# Antibody design against a Clostridium CdiA-CT RNase A domain

The target is a bacterial CdiA-CT RNase A domain-containing protein from Clostridium.

Target sequence: MENKVQGNENEGTAEAVNILKNVGDDILDVMESSGGHTLDRHVGKSKEYLIERTKKLKGKGATTYISKETATKSVKDVLSKNSNDIVEWLNNSTDARLTIKTEHSFDVGSGVLKNTDTLAEGLRKTVTAIERTNDNELGFRIITSYPVFN

Starting antibody Fv, numbered sequentially along each chain: VH: EVQLVESGPALVKPTQTLTLTCSFSGFDVDLEFNYISWIRQPPGKALEWLALIDLSEGSKYITYSSSLKTRLTISKDTSKSQVVLTMTNMDPVDTATYYCARQGLDEGILAWYLDLWGRGTLVTVSS VL: QPVLTQPPSASGTPGQRVTISCSGSSSDSRSYDVSWYQQVPGTAPKLLIYGNNQRPSGVPDRFSGSKSATSASLAISGLQSEDEADYYCAALDVSLGRRWVFGGGTKLTVL

Predicted starting complex, target first:
Amino acid sequence: MENKVQGNENEGTAEAVNILKNVGDDILDVMESSGGHTLDRHVGKSKEYLIERTKKLKGKGATTYISKETATKSVKDVLSKNSNDIVEWLNNSTDARLTIKTEHSFDVGSGVLKNTDTLAEGLRKTVTAIERTNDNELGFRIITSYPVFN
Amino acid sequence: EVQLVESGPALVKPTQTLTLTCSFSGFDVDLEFNYISWIRQPPGKALEWLALIDLSEGSKYITYSSSLKTRLTISKDTSKSQVVLTMTNMDPVDTATYYCARQGLDEGILAWYLDLWGRGTLVTVSS
Amino acid sequence: QPVLTQPPSASGTPGQRVTISCSGSSSDSRSYDVSWYQQVPGTAPKLLIYGNNQRPSGVPDRFSGSKSATSASLAISGLQSEDEADYYCAALDVSLGRRWVFGGGTKLTVL
């Protein structure tokens, strides 16, 4: 078990922040292979898929990133903008999970509210949920990441 | 109707390999988060979790009990709606009822659960 | 792996409220989501509570869950004779790859 991002005190904080600001373009593929579902559930989904998904979910609606390219750009932006908060959580929090809300300067995707069949486009906010793990060098995995309604 | 059914031998001799199959039906693996977990229960004793596998077609995510990982292998064939667990070098202490269960996620609160269990299959390990 | 501790037994009379506790063995204050399962002897376990306090469809509202910083509890109000069963808490151990840990179980007797 390697704990590269989960640094040991302040000495490693700047290094950990830099790692998060420079994750590779394969981040979502890596996370999917370690138990994430962003690509499977929230990338490139049709309006019909989203409508059907709202029937299975307890939440307000179902959303999708425009494409894998947009999802990757969005998640890299999440990790970069929130790197200090993530490192603080890794080092000092007792919570097993962290939910991160981020507003982006670009369109990330679209969604359908429960009990509607109207596609809301131009979403610019996301939620990314991460959980601790000893199974990778980052010290966390991304459970899921998805656009949220404005 | 959602169902999980375990199948396999009722009797296994010590040192043999146990192969158990979990056949699942009625839930939509494309629209819901689904793992299959295996859990066992020796007669009169507590539940013990063994392994899980993610049913998502592209996923290779698998986790094993740390104490049993060298003896366990889990695999899936989603085209047949089956999950297979093998456990090597069986011993009389492995006598138990073996269950498969669906593990899902409530995305709204990010909580995992085991909401559907098969009826279980008793495996006796005896010479 | 963390150990979840439950009392081995509990009892009550019809109509009473009974609570069953579940606590972790380590000083690790990391948060776990707790689930509760009912097992009538000779049957498979049935989910009662997940996410500390969420009740799936079909579970009566006399079953409730709660969690404090150090422990979790299952409460059964209006105890009925059919509630006589074994009760297990379970937690997801996220640090070890989302593996489940079960408590030792509590045998509930309805007098």

All structures and binding outcomes here are computed predictions, not measurements.

## The light CDR3 edge and neighboring loops

Heavy Ser59→Ile + light Ser95→Pro left predicted affinity about level, so the starting design remained the baseline. Ile59 packed against target Glu32, which serine had only grazed. Pro95 kept one of two backbone hydrogen bonds to target Asn134, so gain and loss may have canceled.

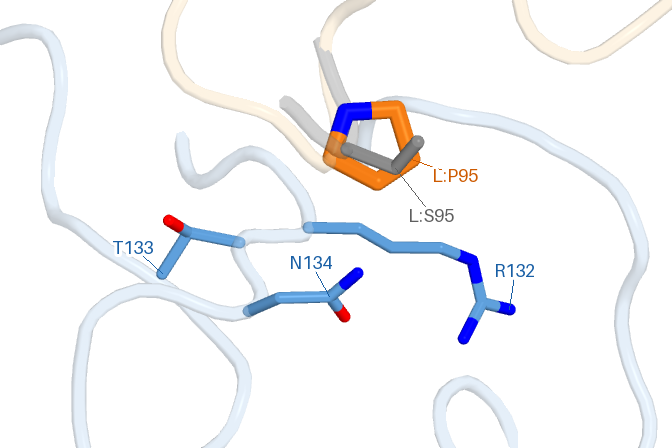
Light Ser95→Pro near target Arg132, Thr133 and Asn134, with the old side chain gray, the new one orange and target residues blue. Each close-up shows one of several predicted models, with close polar atoms joined by dashes; only those that persist from model to model count as bonds in the text.

Light Leu96→Met made no clear difference in silico. Leucine had brushed target Asp135, and methionine merely brushed Asn134, suggesting that neither greasy side chain gripped this polar loop.

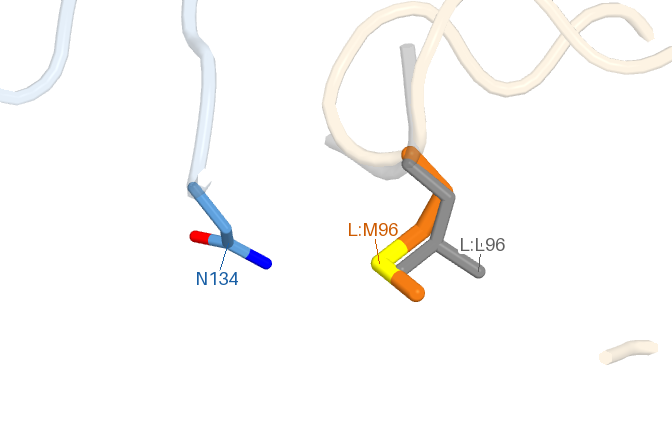
Light Leu96→Met beside target Asn134.

Light Asp33→Tyr + light Gly97→Leu was computed to be unfavorable. Tyr33 replaced a salt bridge to target Arg97 with packing, while Leu97 made little contact. Nearby, light Ser95 lost its backbone bonds to target Asn134, so either mutation could have been responsible.

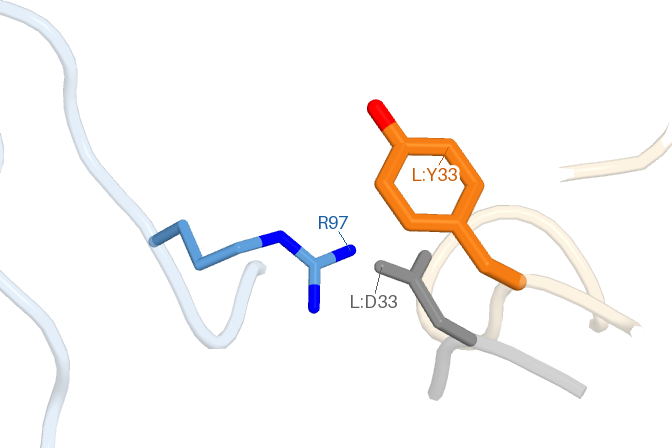
Light Asp33→Tyr beside target Arg97.

With heavy Glu32→Gly + light Leu96→Asn, predicted affinity rose, and this mutant became the baseline. Gly32 gave up packing on target Lys56 but kept the backbone hydrogen bond to Arg41, which needs no side chain. Asn96 added a hydrogen bond to target Asn134, plausibly suiting that polar loop, though the two effects could not be separated.

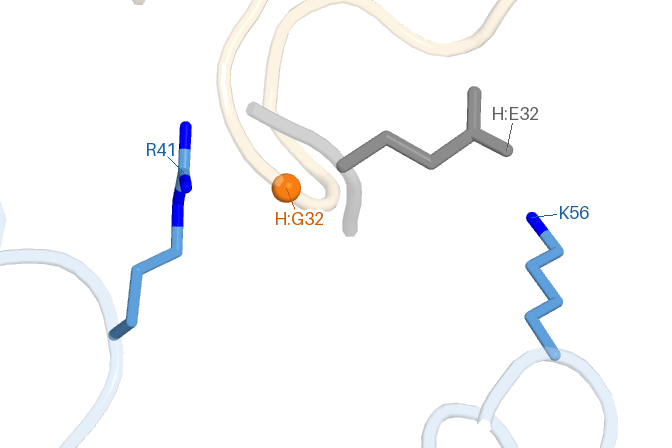
Heavy Glu32→Gly with target Arg41 and Lys56.

## The surface around target His37 and Arg41

Heavy Tyr61→Asn + heavy Ala111→Val + light Arg30→Tyr performed like the baseline in silico and was not kept. Asn61 lost the ring's packing on target Ser34 and Gly35 and a hydrogen bond to Arg141, while Val111 stayed peripheral. Tyr30 extended its packing from target Thr94 to Arg132, perhaps compensating.

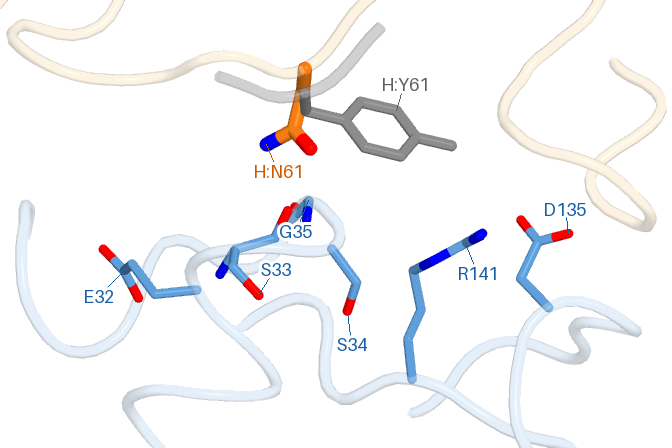
Heavy Tyr61→Asn near target Glu32, Ser33, Ser34, Gly35, Asp135 and Arg141.

Heavy Leu105→Ile + heavy Ile109→Arg was predicted to bind more weakly. Position 105 only skimmed target Ile143 with either side chain, and position 109 had no stable partner. The contacts did not explain the decline.

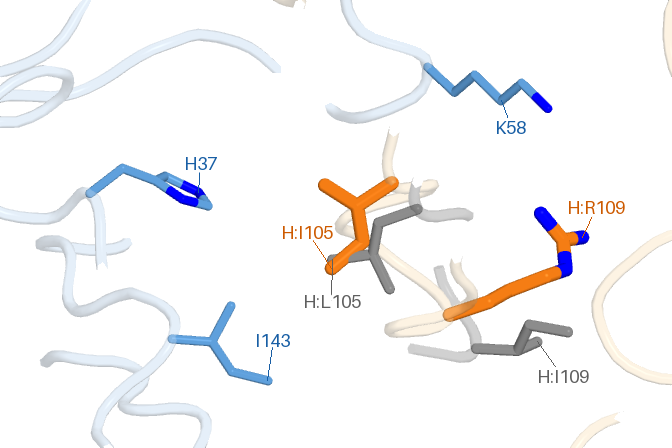
Heavy Leu105→Ile + heavy Ile109→Arg near target His37, Lys58 and Ile143.

For heavy Phe33→Arg + heavy Asp54→Thr, predicted affinity fell. Phenylalanine had packed on target His37 and Ile143. Arginine kept His37 but brought positive charge close to target Arg41 and Arg53, probably causing repulsion. Thr54 also lost the aspartate's hydrogen bond to His37.

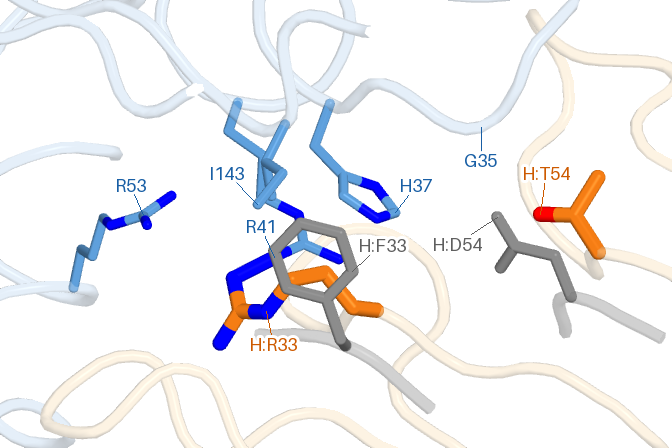
Heavy Phe33→Arg + heavy Asp54→Thr near target Gly35, His37, Arg41, Arg53 and Ile143.

Heavy Phe33→Tyr + light Arg30→Tyr outperformed the baseline in silico and replaced it. Tyr33 packed on target His37 and Arg41 and hydrogen-bonded to Arg53; a neutral ring with a hydroxyl can engage arginines without repelling them. Tyr30 again added packing on target Arg132, and either tyrosine may have contributed.

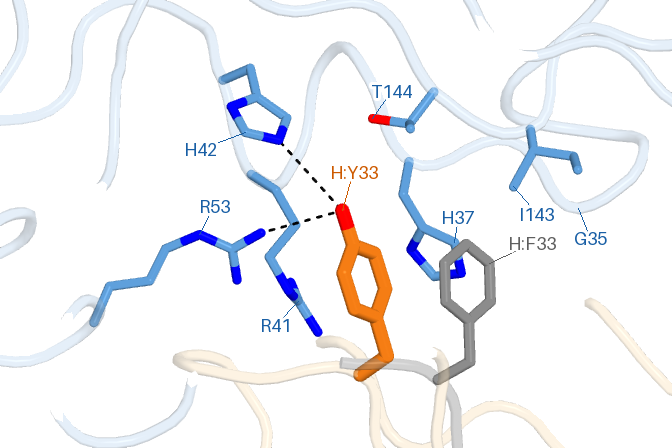
Heavy Phe33→Tyr among target Gly35, His37, Arg41, His42, Arg53, Ile143 and Thr144.

Heavy Gly32→Pro + light Tyr30→Phe underperformed in silico. Pro32 lost the backbone bond to target Arg41, and neighboring heavy Asp30 lost its bonds to Arg41 and Tyr49, perhaps because proline constrained the loop. Phe30 also lost the tyrosine's packing on target Thr94 and Arg132.

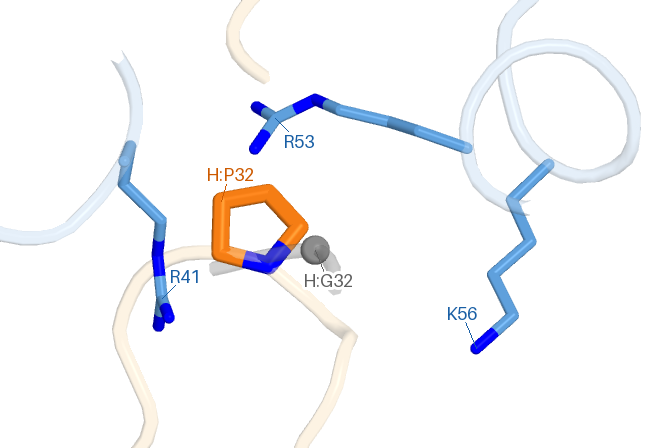
Heavy Gly32→Pro near target Arg41, Arg53 and Lys56.

## The target's strands and adjoining helix

Heavy Leu110→Phe was computed to be favorable and became the baseline. Leucine had packed on target Arg97 and Ala129. Phenylalanine kept these contacts and the backbone bond to Arg97, while also reaching Thr99, Val127, Thr144 and Tyr146. The gain belonged to this mutation alone, probably because the ring covered the strands more fully.

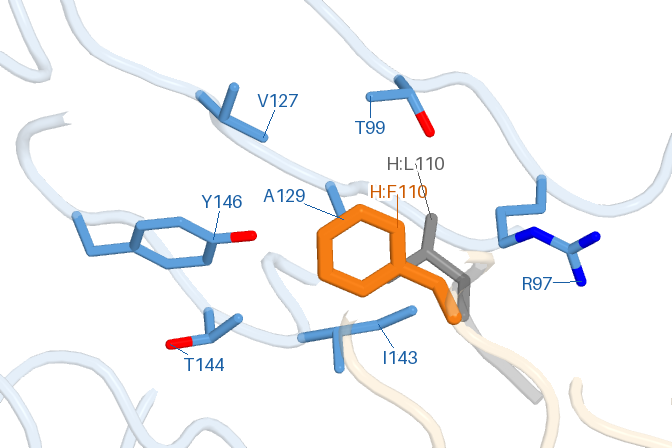
Heavy Leu110→Phe with target Arg97, Thr99, Val127, Ala129, Ile143, Thr144 and Tyr146.

Heavy Leu31→Ser + light Arg98→Thr was predicted to bind far more weakly, and the antibody shifted on the target. Leu31 had lain against target Tyr49, Glu52, Arg53 and Lys56, a helical patch that serine was too small to cover. Thr98 lost arginine's salt bridge to target Glu131 and its packing and backbone hydrogen bond at Gly35. Two anchors apparently went at once.

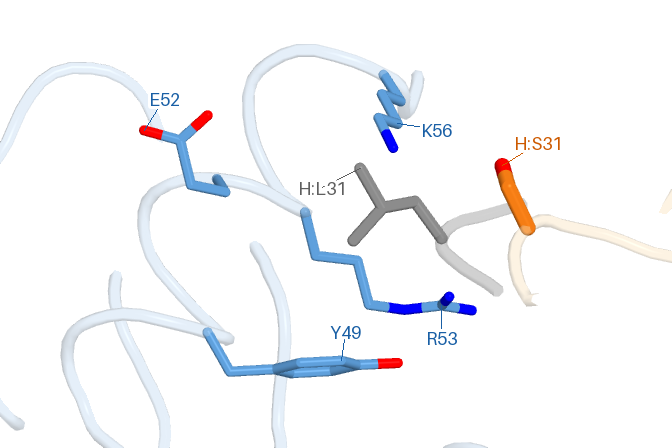
Heavy Leu31→Ser facing target Tyr49, Glu52, Arg53 and Lys56.

## The light-chain loops and heavy CDR2

Predicted affinity fell with light Arg98→Ser. Serine likewise lost the contacts with target Glu131 and Gly35, which apparently outweighed any repulsion between arginine and target Arg141. The drop was smaller than the preceding one, hinting that heavy Leu31 mattered too.

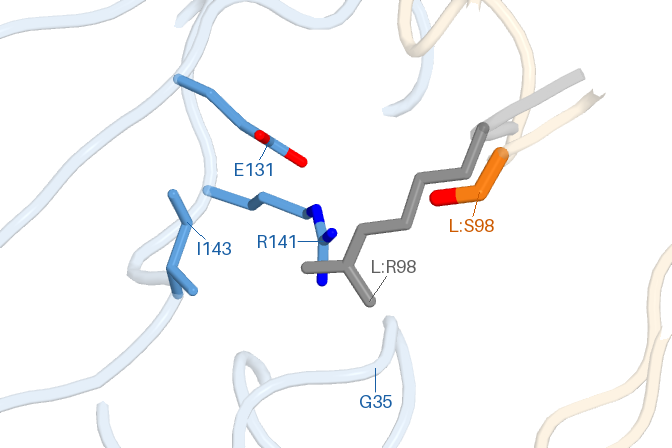
Light Arg98→Ser near target Gly35, Glu131, Arg141 and Ile143.

Light Tyr32→Phe + light Asp33→Asn was computed to be roughly neutral and was not kept. Packing on target Ala96 and the salt bridge to Arg97 disappeared, while light Ser31 gained a backbone bond to Ala96. The salt bridge therefore seemed dispensable here, and its loss may not have explained the earlier Asp33→Tyr result.

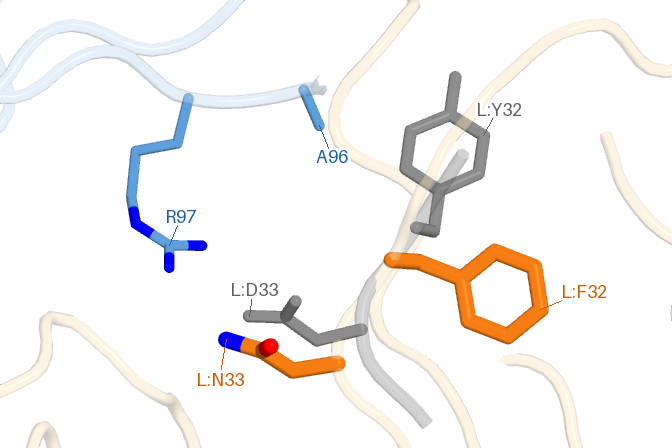
Light Tyr32→Phe + light Asp33→Asn beside target Ala96 and Arg97.

Heavy Asp54→Leu + heavy Ser56→Pro + light Tyr32→Thr was computed to be unfavorable. Leu54 packed on target His37 and removed a negative charge near Asp40. However, Pro56 lost serine's hydrogen bond to target Arg41, and Thr32 scarcely reached Ala96. No single cause was isolated.

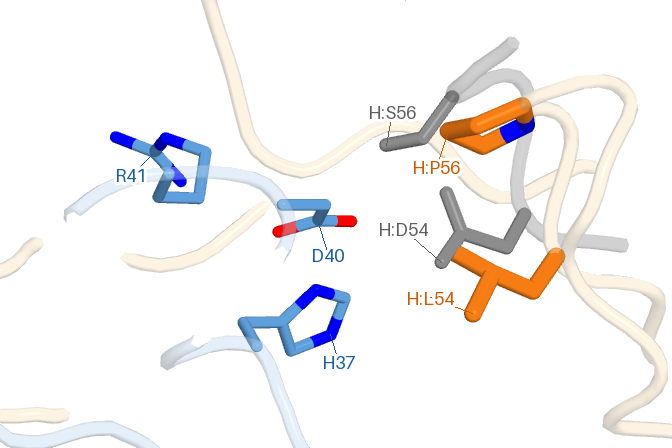
Heavy Asp54→Leu + heavy Ser56→Pro near target His37, Asp40 and Arg41.

Light Tyr30→Phe + light Arg98→Tyr underperformed in silico. Phe30 again lost contact with target Thr94 and Arg132, including a hydrogen bond to the latter, suggesting that the hydroxyl helped seat the ring. Tyr98 packed on target Glu131 and Arg141 and hydrogen-bonded to Glu131, but lacked the salt bridge and Gly35 contacts.

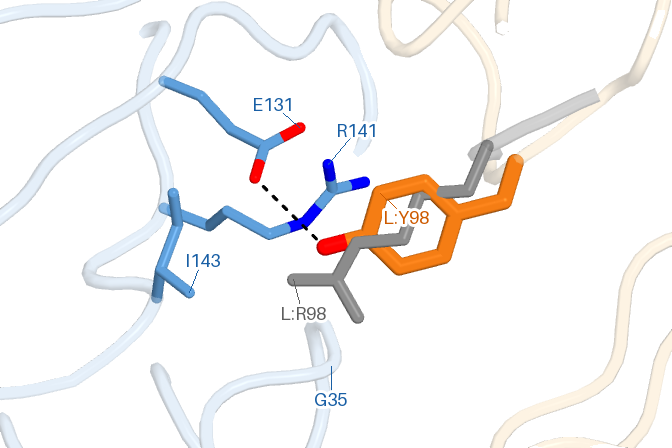
Light Arg98→Tyr near target Gly35, Glu131, Arg141 and Ile143.

Heavy Tyr61→Phe + light Val94→Thr + light Ser95→Ile was predicted to bind more tightly and became the baseline. Phe61 preserved the packing on target Ser34 and Gly35. Thr94 retained valine's contacts and added a hydrogen bond to the target Arg132 backbone, as its hydroxyl allows. Ile95 added packing on target Arg132 and Asn134, and both light residues made backbone bonds to Thr133. A closer fit along this segment was the likeliest explanation.

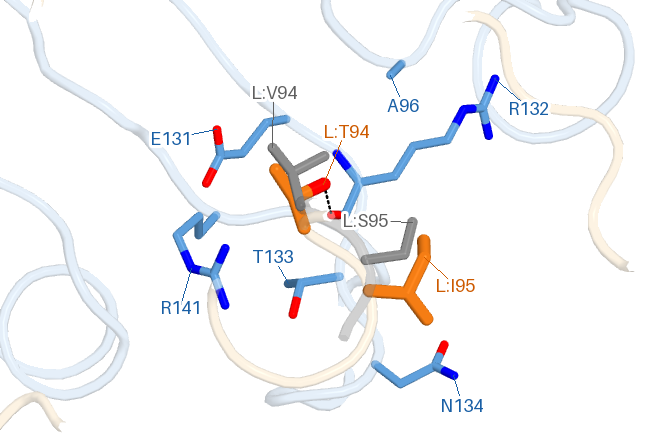
Light Val94→Thr + light Ser95→Ile with target Ala96, Glu131, Arg132, Thr133, Asn134 and Arg141.

Light Tyr32→Leu + light Gly97→Arg was predicted to bind more weakly. Leu32 lost contact with target Ala96, while Arg97 packed on target Asp135 without forming a salt bridge. Heavy Phe110 also lost packing on target Arg97 and Thr99, so the cost may have been indirect.

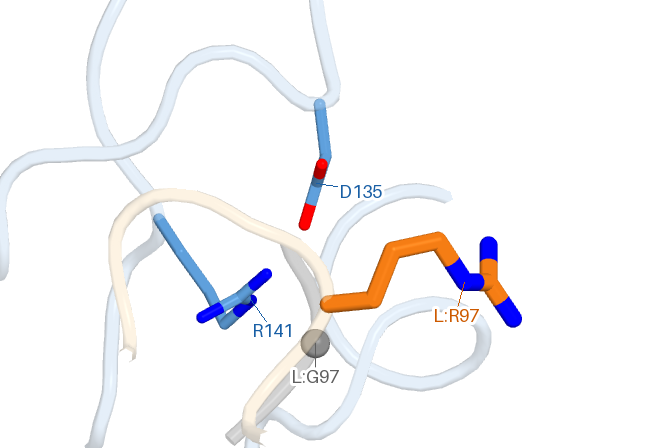
Light Gly97→Arg near target Asp135 and Arg141.

## The whole interface

The best design carried heavy Gly32, Tyr33, Phe61 and Phe110 with light Tyr30, Thr94, Ile95 and Asn96. It far outperformed the starting design in silico, with a confidently modeled interface.

Final sequence: VH: EVQLVESGPALVKPTQTLTLTCSFSGFDVDLGYNYISWIRQPPGKALEWLALIDLSEGSKFITYSSSLKTRLTISKDTSKSQVVLTMTNMDPVDTATYYCARQGLDEGIFAWYLDLWGRGTLVTVSS VL: QPVLTQPPSASGTPGQRVTISCSGSSSDSYSYDVSWYQQVPGTAPKLLIYGNNQRPSGVPDRFSGSKSATSASLAISGLQSEDEADYYCAALDTINGRRWVFGGGTKLTVL

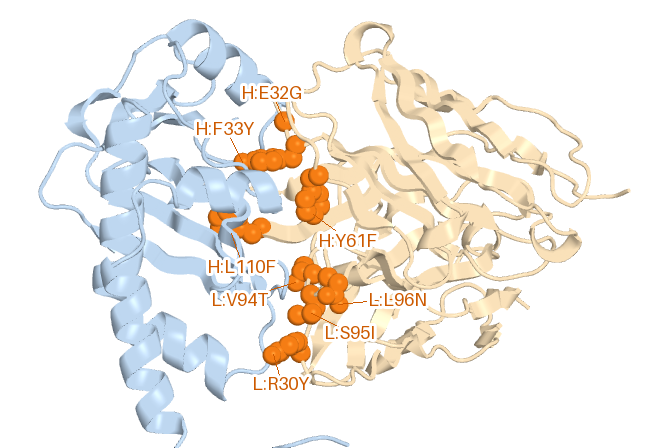
The final complex, with the target pale blue, the antibody pale orange and side chains that differ from the start as orange spheres.

The clearest predicted preferences were for phenylalanine at heavy 110, covering the target's strands, and arginine at light 98, linking target Glu131 and Gly35.

From combined mutations, the predictions more tentatively favored leucine at heavy 31 against the target helix, glycine at heavy 32, and tyrosines at heavy 33 and light 30 beside target arginines. Along target Glu131 to Asn134, they favored a small hydrogen-bonding side chain at light 94, a hydrophobic one at light 95 and a polar one at light 96.

They argued against shortening or neutralizing light Arg98. Less certainly, they disfavored shrinking heavy Leu31, positive charge at heavy 33, proline at heavy 32 or 56, bulk at light 97 and removing the hydroxyl of light Tyr30.